The binder covered a largely hydrophobic surface of the (3R)-hydroxymyristoyl-ACP dehydratase from Paenibacillus, made up of a short helical stretch, neighbouring strands and several loops rich in aromatic residues. All structures and binding outcomes described here came from computation, not experiment.

Target sequence: MHFPSIESLIPHRAPFLFVDRLIHLEKGKKAVGIKHISLSEPYLLEAGGKNVFPGTLVLEALAQVSAIAEGKEAADGSLPLLAGLNGFEFTRPVYAGDTLRLEAEIIRKRRGFAISTGTIWIGESMAAQGEILSKD

Starting binder, 87 residues: NKQKKMYKKLLEEGLEILKKPLKENGNEEKGEELVEAIRNKDLDEYEELAKGLDPLFKSLFNIILIIAKQVFKEDDDDDDDFFFFPL

Backbone model:
Amino acid sequence: MHFPSIESLIPHRAPFLFVDRLIHLEKGKKAVGIKHISLSEPYLLEAGGKNVFPGTLVLEALAQVSAIAEGKEAADGSLPLLAGLNGFEFTRPVYAGDTLRLEAEIIRKRRGFAISTGTIWIGESMAAQGEILSKD
Amino acid sequence: NKQKKMYKKLLEEGLEILKKPLKENGNEEKGEELVEAIRNKDLDEYEELAKGLDPLFKSLFNIILIIAKQVFKEDDDDDDDFFFFPL
């Protein structure tokens, strides 16, 4: 499979780029990305003797994959920003060593905004799910 | 209630994350001001402070703002499903 580089699809860069590669892209419909959580991640939080990747950044990672799924090039070079969250649940923590499968599927699209479902898997376990609103 | 507890936890994580890169880039005082603005529920001040910072942090400032809005909105069970845009 040939996918464009992540850096060509969204303006995010290290240390705030949370998608390592794509494994699926249906422009305007769906994107699936992979993120490996290494011990060198600069924002790990220590909790209970483990290194936790914050849920806040899990949401940001989903927002980035959602932006890739939208495939939108604004006329002024701007990118849709996260504008809202709905119905999010976290069902397990994300730790250093985990590999995230980040799924975003557009379920409603209007001029100037999109609503997507976002889901994160670690192996066969769901780690998070909810709806994402993006706005130009 | 359950959603608000989750957003409060995410907000505390976000404030912790926010301070580290700002300290490392020589902006520790600005990071403290951003955190204080959130603590005071002054989202206009937060947005104004964020405008003067490196665009690299734009996504981080935005996700924290969106989470803070979830935490500070008045509880209304019907509003848990709402979107912030006109149709």

Binder helix 1 ran from target Phe88 and Phe90, past Thr56, to Tyr43. Binder helix 4 lay between target Phe16 and the Leu81–Leu85 strand, and the binder's C-terminal tail reached target Phe113 and Leu133. Each variant was compared with the reference, the best design up to that point. Residues belong to the binder unless assigned to the target.

The swaps Phe84→Leu and Leu87→Ile, both in the tail, presumably left binding on par with the reference. Leu84 only grazed target Arg108, and Ile87 gave up the packing on target Phe113, which suggested that this contact contributed little.

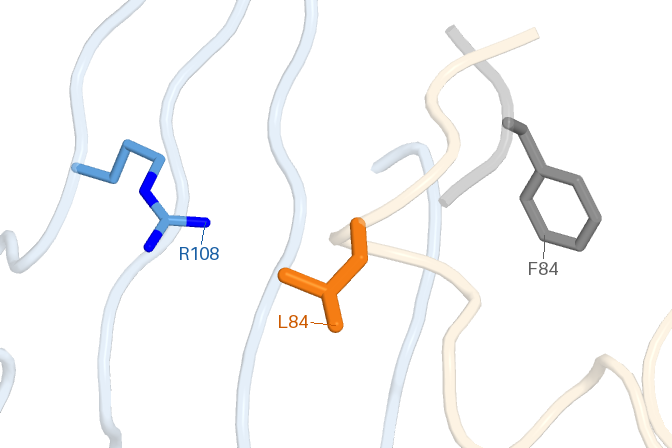
Phe84→Leu near target Arg108, with the old side chain in gray, the new one in orange and the target in blue. Here and below, any dashes link polar atoms that lie close in one sampled model; the discussion ignores those that don't recur across predictions.

With Gly14→Leu in helix 1 and Phe83→Asn in the tail, predicted binding was greatly diminished. Asn83 lost only a marginal contact. Leu14 pressed on target Thr56, which the glycine had just brushed; the pose shifted, and Leu10 and Glu13 lost hydrogen bonds to that threonine. The larger side chain probably crowded a close approach of the helix.

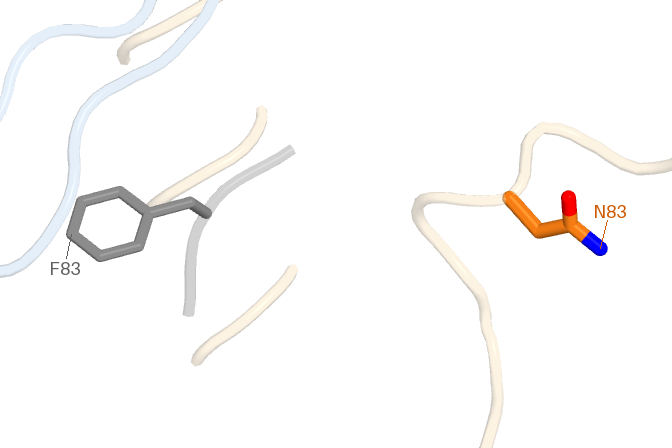
Phe83→Asn, with no target residue close enough to be drawn.

Next to the reference, the Glu16→His, Ser59→Gln variant was predicted to bind worse. Position 16 remained at the margin, by target Leu45. In helix 4, Ser59 had hydrogen-bonded to target His12 and Glu60, whereas Gln59 kept only the histidine bond and lay against both residues and target Leu79. The longer side chain may have fitted this polar spot poorly.

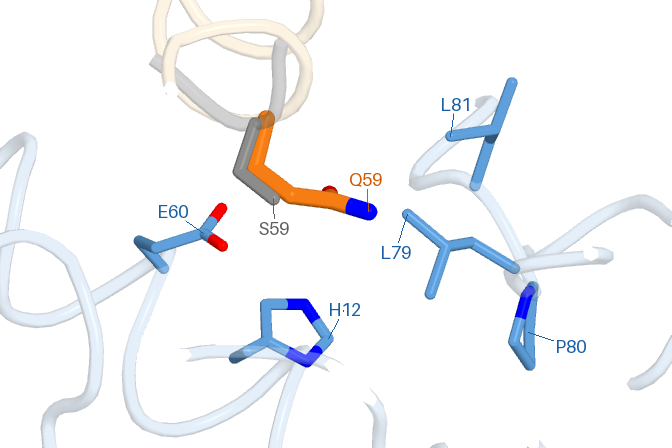
Ser59→Gln among target His12, Glu60 and Leu79.

Phe84→Thr with Pro86→Trp made no evident difference to modelled binding. Thr84 had no persistent contact, and Trp86 merely skimmed target Arg108, Arg111 and Ile115, so the added aromatic surface apparently found nowhere to settle.

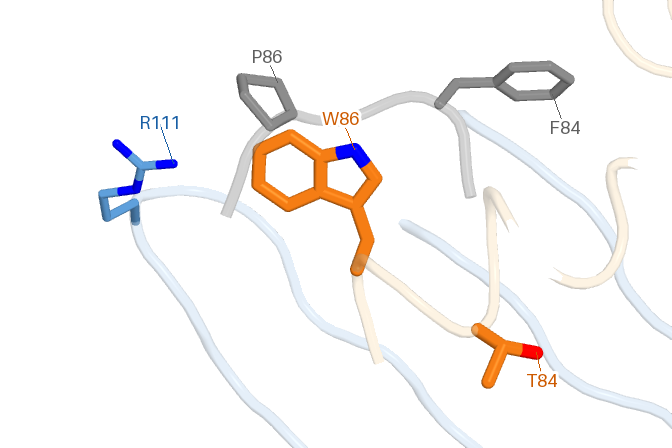
Phe84→Thr and Pro86→Trp, shown with target Arg111.

In the presence of Phe83→Asp and Phe85→Leu, predicted binding appeared unaffected. Both tail positions lost touch with target Leu133, including the firmer packing made by Phe85, again implying that the tail was dispensable.

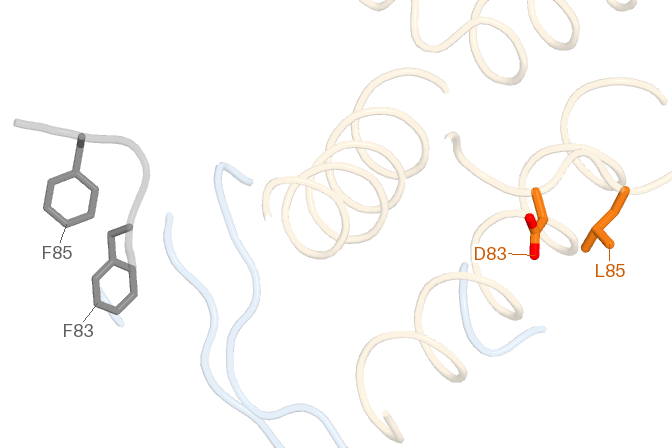
Phe83→Asp and Phe85→Leu, with no target residue near enough to show.

The Met6→Leu, Glu16→Asp variant was computed to bind about as well as the reference. Leu6 took over the methionine's packing on target Phe88 and Phe90, as might be expected of a similarly sized aliphatic side chain. Asp16 lost only a faint contact with target Leu45.

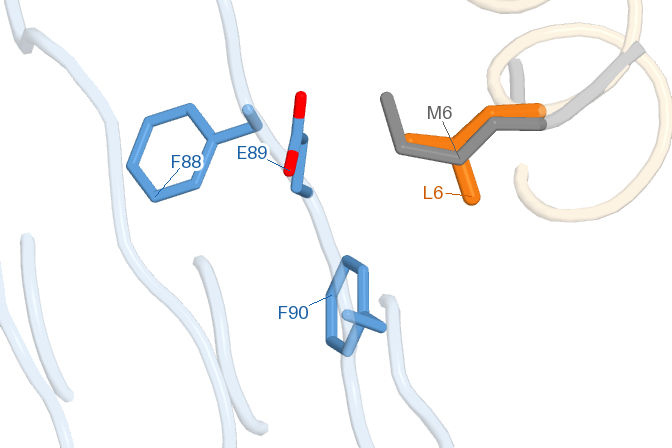
Met6→Leu beside target Phe88, Glu89 and Phe90.

Lys2→Arg and Leu10→Tyr, both in helix 1, presumably gave a binder equal to the reference. Position 2 stayed clear of the target. Like the leucine, Tyr10 rested on target Gly55 and Phe90 and hydrogen-bonded through its backbone to target Thr56, so the site seemed to accept a ring without rewarding it.

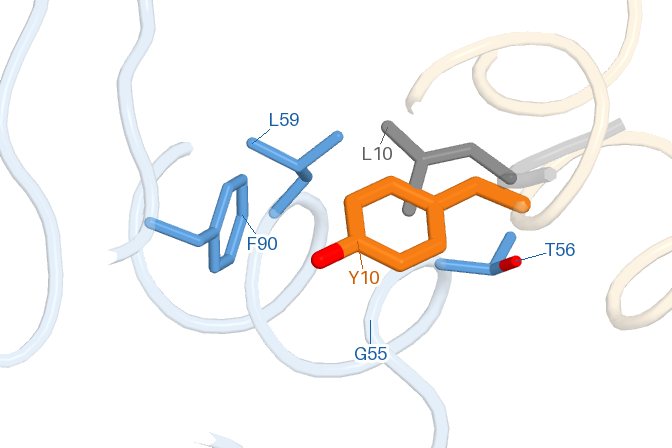
Leu10→Tyr with target Gly55, Thr56, Leu59 and Phe90.

With Lys2→Met and Ile63→Val, modelled binding was essentially unchanged. Met2 made no lasting contact. In helix 4, the shorter Val63 retained target Leu82 but no longer reached target Thr56. New packing by Asn62 on target Leu81 and by Ile67 on target Leu59 may have compensated.

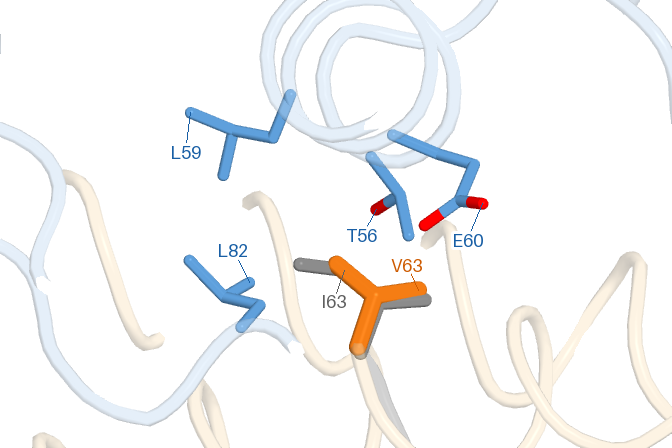
Ile63→Val amid target Thr56, Leu59, Glu60 and Leu82.

The Lys58→Arg, Asp80→Phe variant matched the reference in predicted binding. Arg58 abandoned the lysine's packing on target Leu81, while Phe80 gained a contact with target Leu133. Either both contacts were minor or their effects cancelled.

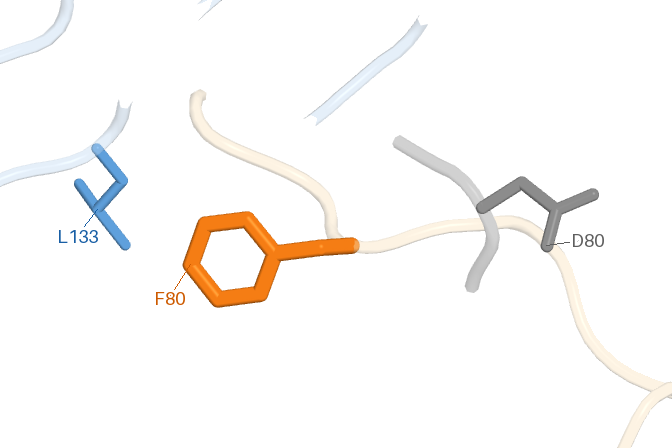
Asp80→Phe next to target Leu133.

Gln3→Glu with Phe83→Ala was also predicted to be neutral. Gln3 had lain on target Gly87 and hydrogen-bonded to the backbone of target Phe88; Glu3, lacking the amide donor, only brushed them. Ala83 made no stable contact. The Gln3 bond therefore seemed inessential in this design.

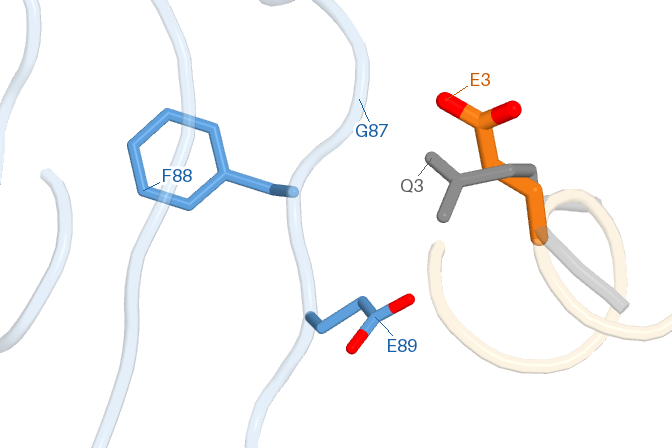
Gln3→Glu alongside target Gly87, Phe88 and Glu89.

In the presence of Tyr7→Trp and Leu60→Ile, predicted binding was enhanced, and both swaps entered the reference. Trp7 in helix 1 still packed on target Leu85, and Ile60 in helix 4 on target Phe16. Nearby, Ile63 exchanged target Thr56 for target Leu59, Glu60 and Leu85. The larger ring and altered branching may have seated the helices more snugly, but their contributions could not be separated.

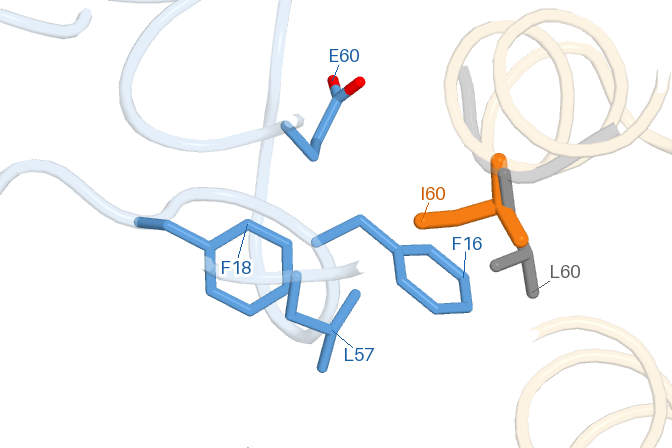
Leu60→Ile facing target Phe16, Phe18, Leu57 and Glu60.

Against this new reference, the Met6→Arg, Asn62→Leu variant was expected to bind worse. Arg6 formed a salt bridge with target Glu89 and kept target Phe90, but left target Phe88, to which Gln3 also lost its bond. Leu62 packed on target Leu81 and Leu82 in place of the asparagine's hydrogen bond to the Leu82 backbone. The new contacts apparently did not repay those lost.

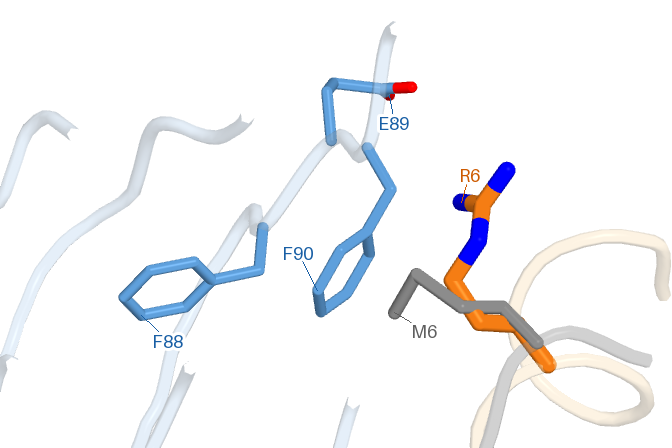
Met6→Arg with target Phe88, Glu89 and Phe90.

Gln3→Leu and Met6→Tyr presumably made the binder inferior to the reference. Leu3 could not form the side-chain hydrogen bond to target Phe88, and Tyr6 packed only on target Phe90. Since losing the Gln3 bond had been tolerated earlier, the loss of packing on target Phe88 was the likelier cause.

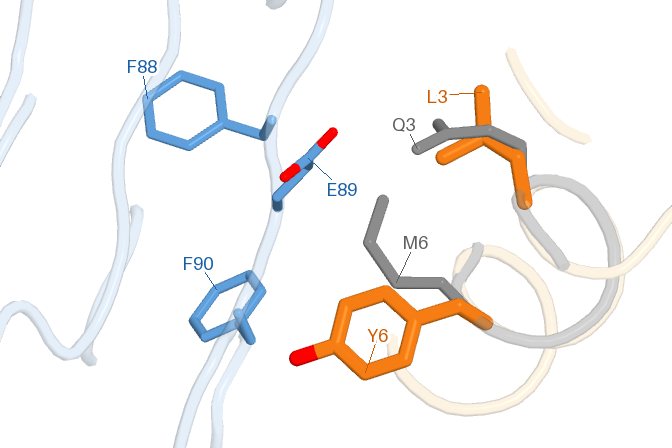
Gln3→Leu and Met6→Tyr near target Phe88, Glu89 and Phe90.

With Gly14→Arg and Pro21→Leu, modelled binding fell sharply. Leu21, in helix 1, preserved the proline's contacts with target Phe16 and Tyr43. Arg14 gained hydrogen bonds to target Thr56 and a salt bridge to target Glu60, but the pose moved, costing Glu13 its packing on target Leu45 and a bond to target Thr56. As with Leu14, bulk at this position probably displaced the helix.

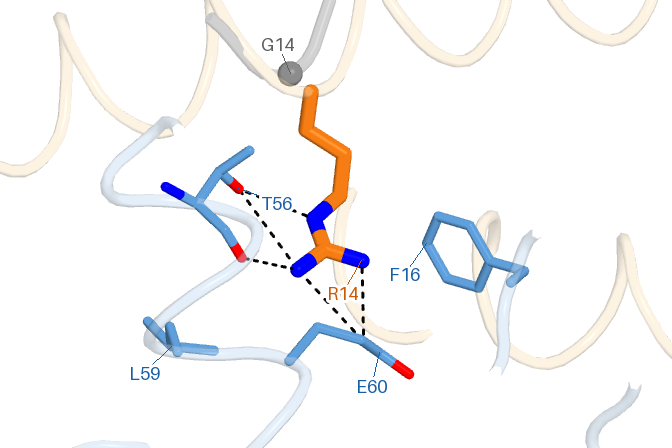
Gly14→Arg among target Phe16, Thr56, Leu59 and Glu60.

The Ile63→Val, Ile66→Phe variant was predicted to bind far worse than the reference. Val63 retained only target Glu60. Phe66 covered the same target Leu82–Leu85 stretch as the isoleucine, yet Gln3 and Gln70 lost their hydrogen bonds to the target backbone, and Met6 left target Phe88. Val63 had been tolerated in an earlier background, so the ring may have wedged the binder away from the strand.

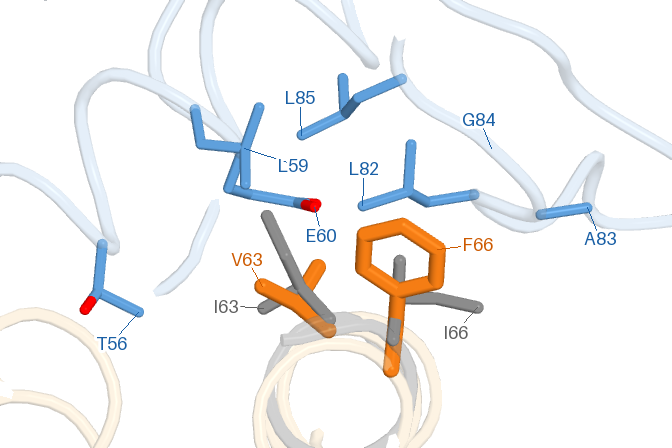
Ile63→Val and Ile66→Phe with target Thr56, Leu59, Glu60 and Leu82–Leu85.

Pro21→Ala and Ile63→Leu presumably made the binder superior to the reference, and both were carried forward. Ala21 kept the contacts with target Phe16 and Tyr43. Leu63 held target Glu60 and Leu82, and traded target Leu59 and Leu85 for target Thr56. The contacts alone did not explain the gain, although each new residue generally suits a helix better than the one it replaced.

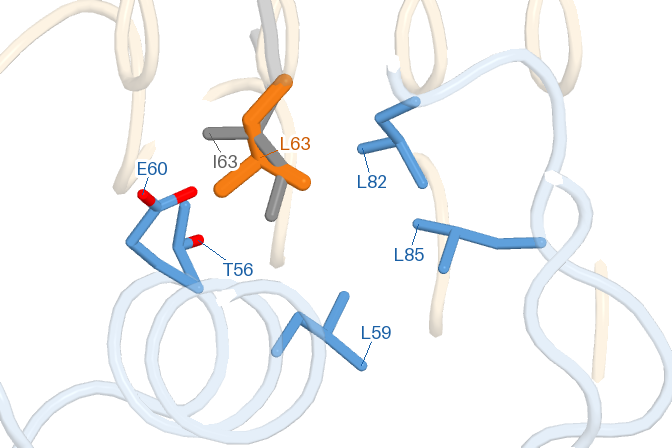
Ile63→Leu surrounded by target Thr56, Leu59, Glu60, Leu82 and Leu85.

With Leu56→Ile and Ile66→Val, both in helix 4, computed binding appeared unaffected relative to the updated reference. Ile56 only grazed the target Arg13–Phe16 loop on which the leucine had packed. Val66 still covered target Leu82–Leu85, although Gln70 lost its bond to the target Leu85 backbone. The strand seemed to accept a smaller side chain more readily than a larger one.

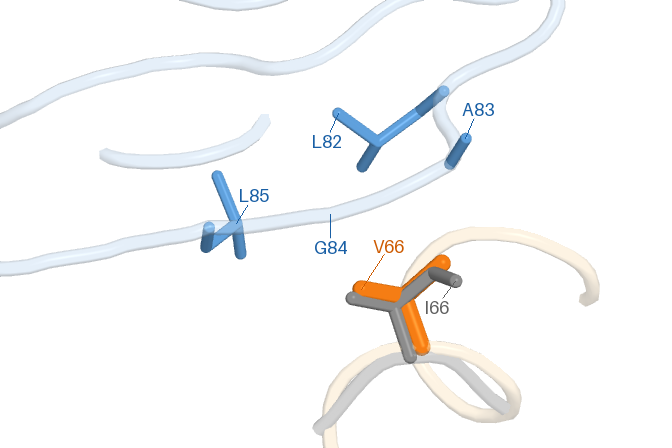
Ile66→Val against target Leu82, Ala83, Gly84 and Leu85.

The Glu48→Lys, Ile66→Val variant was predicted to bind as well as the reference. The charge reversal lay in helix 3, out of contact with the target, and Val66 again preserved the strand packing, supporting valine as an adequate substitute.

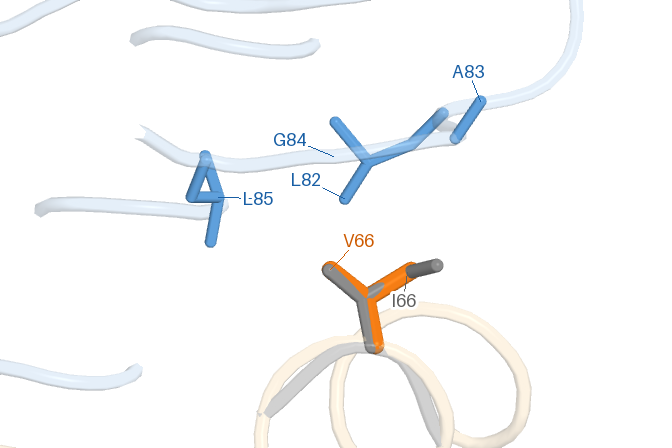
Ile66→Val beside the target strand from Leu82 to Leu85.

Leu56→Ile with Gln70→Lys presumably left binding level with the reference. Ile56 again sat loosely on the target loop. Lys70, in helix 4, kept the hydrogen bond to the target Leu85 backbone and added packing on that residue, suggesting that either donor could serve.

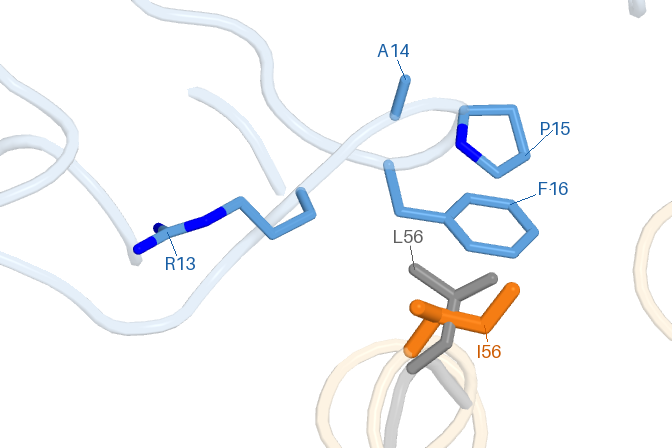
Leu56→Ile near target Arg13, Ala14, Pro15 and Phe16.

The best design overall carried Tyr7→Trp, Pro21→Ala, Leu60→Ile and Ile63→Leu. It had a confidently modelled interface and was predicted to bind far better than the starting binder.

Final binder: NKQKKMWKKLLEEGLEILKKALKENGNEEKGEELVEAIRNKDLDEYEELAKGLDPLFKSIFNLILIIAKQVFKEDDDDDDDFFFFPL

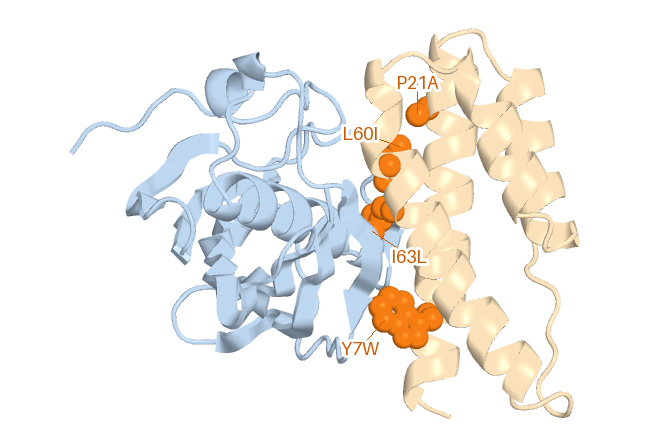
The final complex, with the target in pale blue, the binder in pale orange and the side chains that differ from the start as orange spheres.

Overall, the predictions favored two helices carrying well-fitted hydrophobic side chains. On helix 1, these were Met or Leu at position 6 against target Phe88 and Phe90, Trp7 against target Leu85 and Phe88, Leu or Tyr at position 10, and Ile17 and Ala21 against target Phe16 and Tyr43. Glu13 supplied hydrogen bonds to target Gly55 and Thr56, next to a minimal Gly14. On helix 4, the favored residues were Phe57 and Ile60 on target Phe16, Leu63 between target Thr56 and Leu82, and Ile or Val at position 66 along the strand. Ser59 and Asn62 provided short polar links to target Glu60 and the target Leu82 backbone.

The predictions disfavored variants with bulk at position 14, Phe at 66, Arg or Tyr at 6, Gln at 59 or Leu at 62, although each was tested only alongside another swap. New salt bridges did not rescue variants that lost packing or shifted the pose, and changes to the tail brought no predicted gain.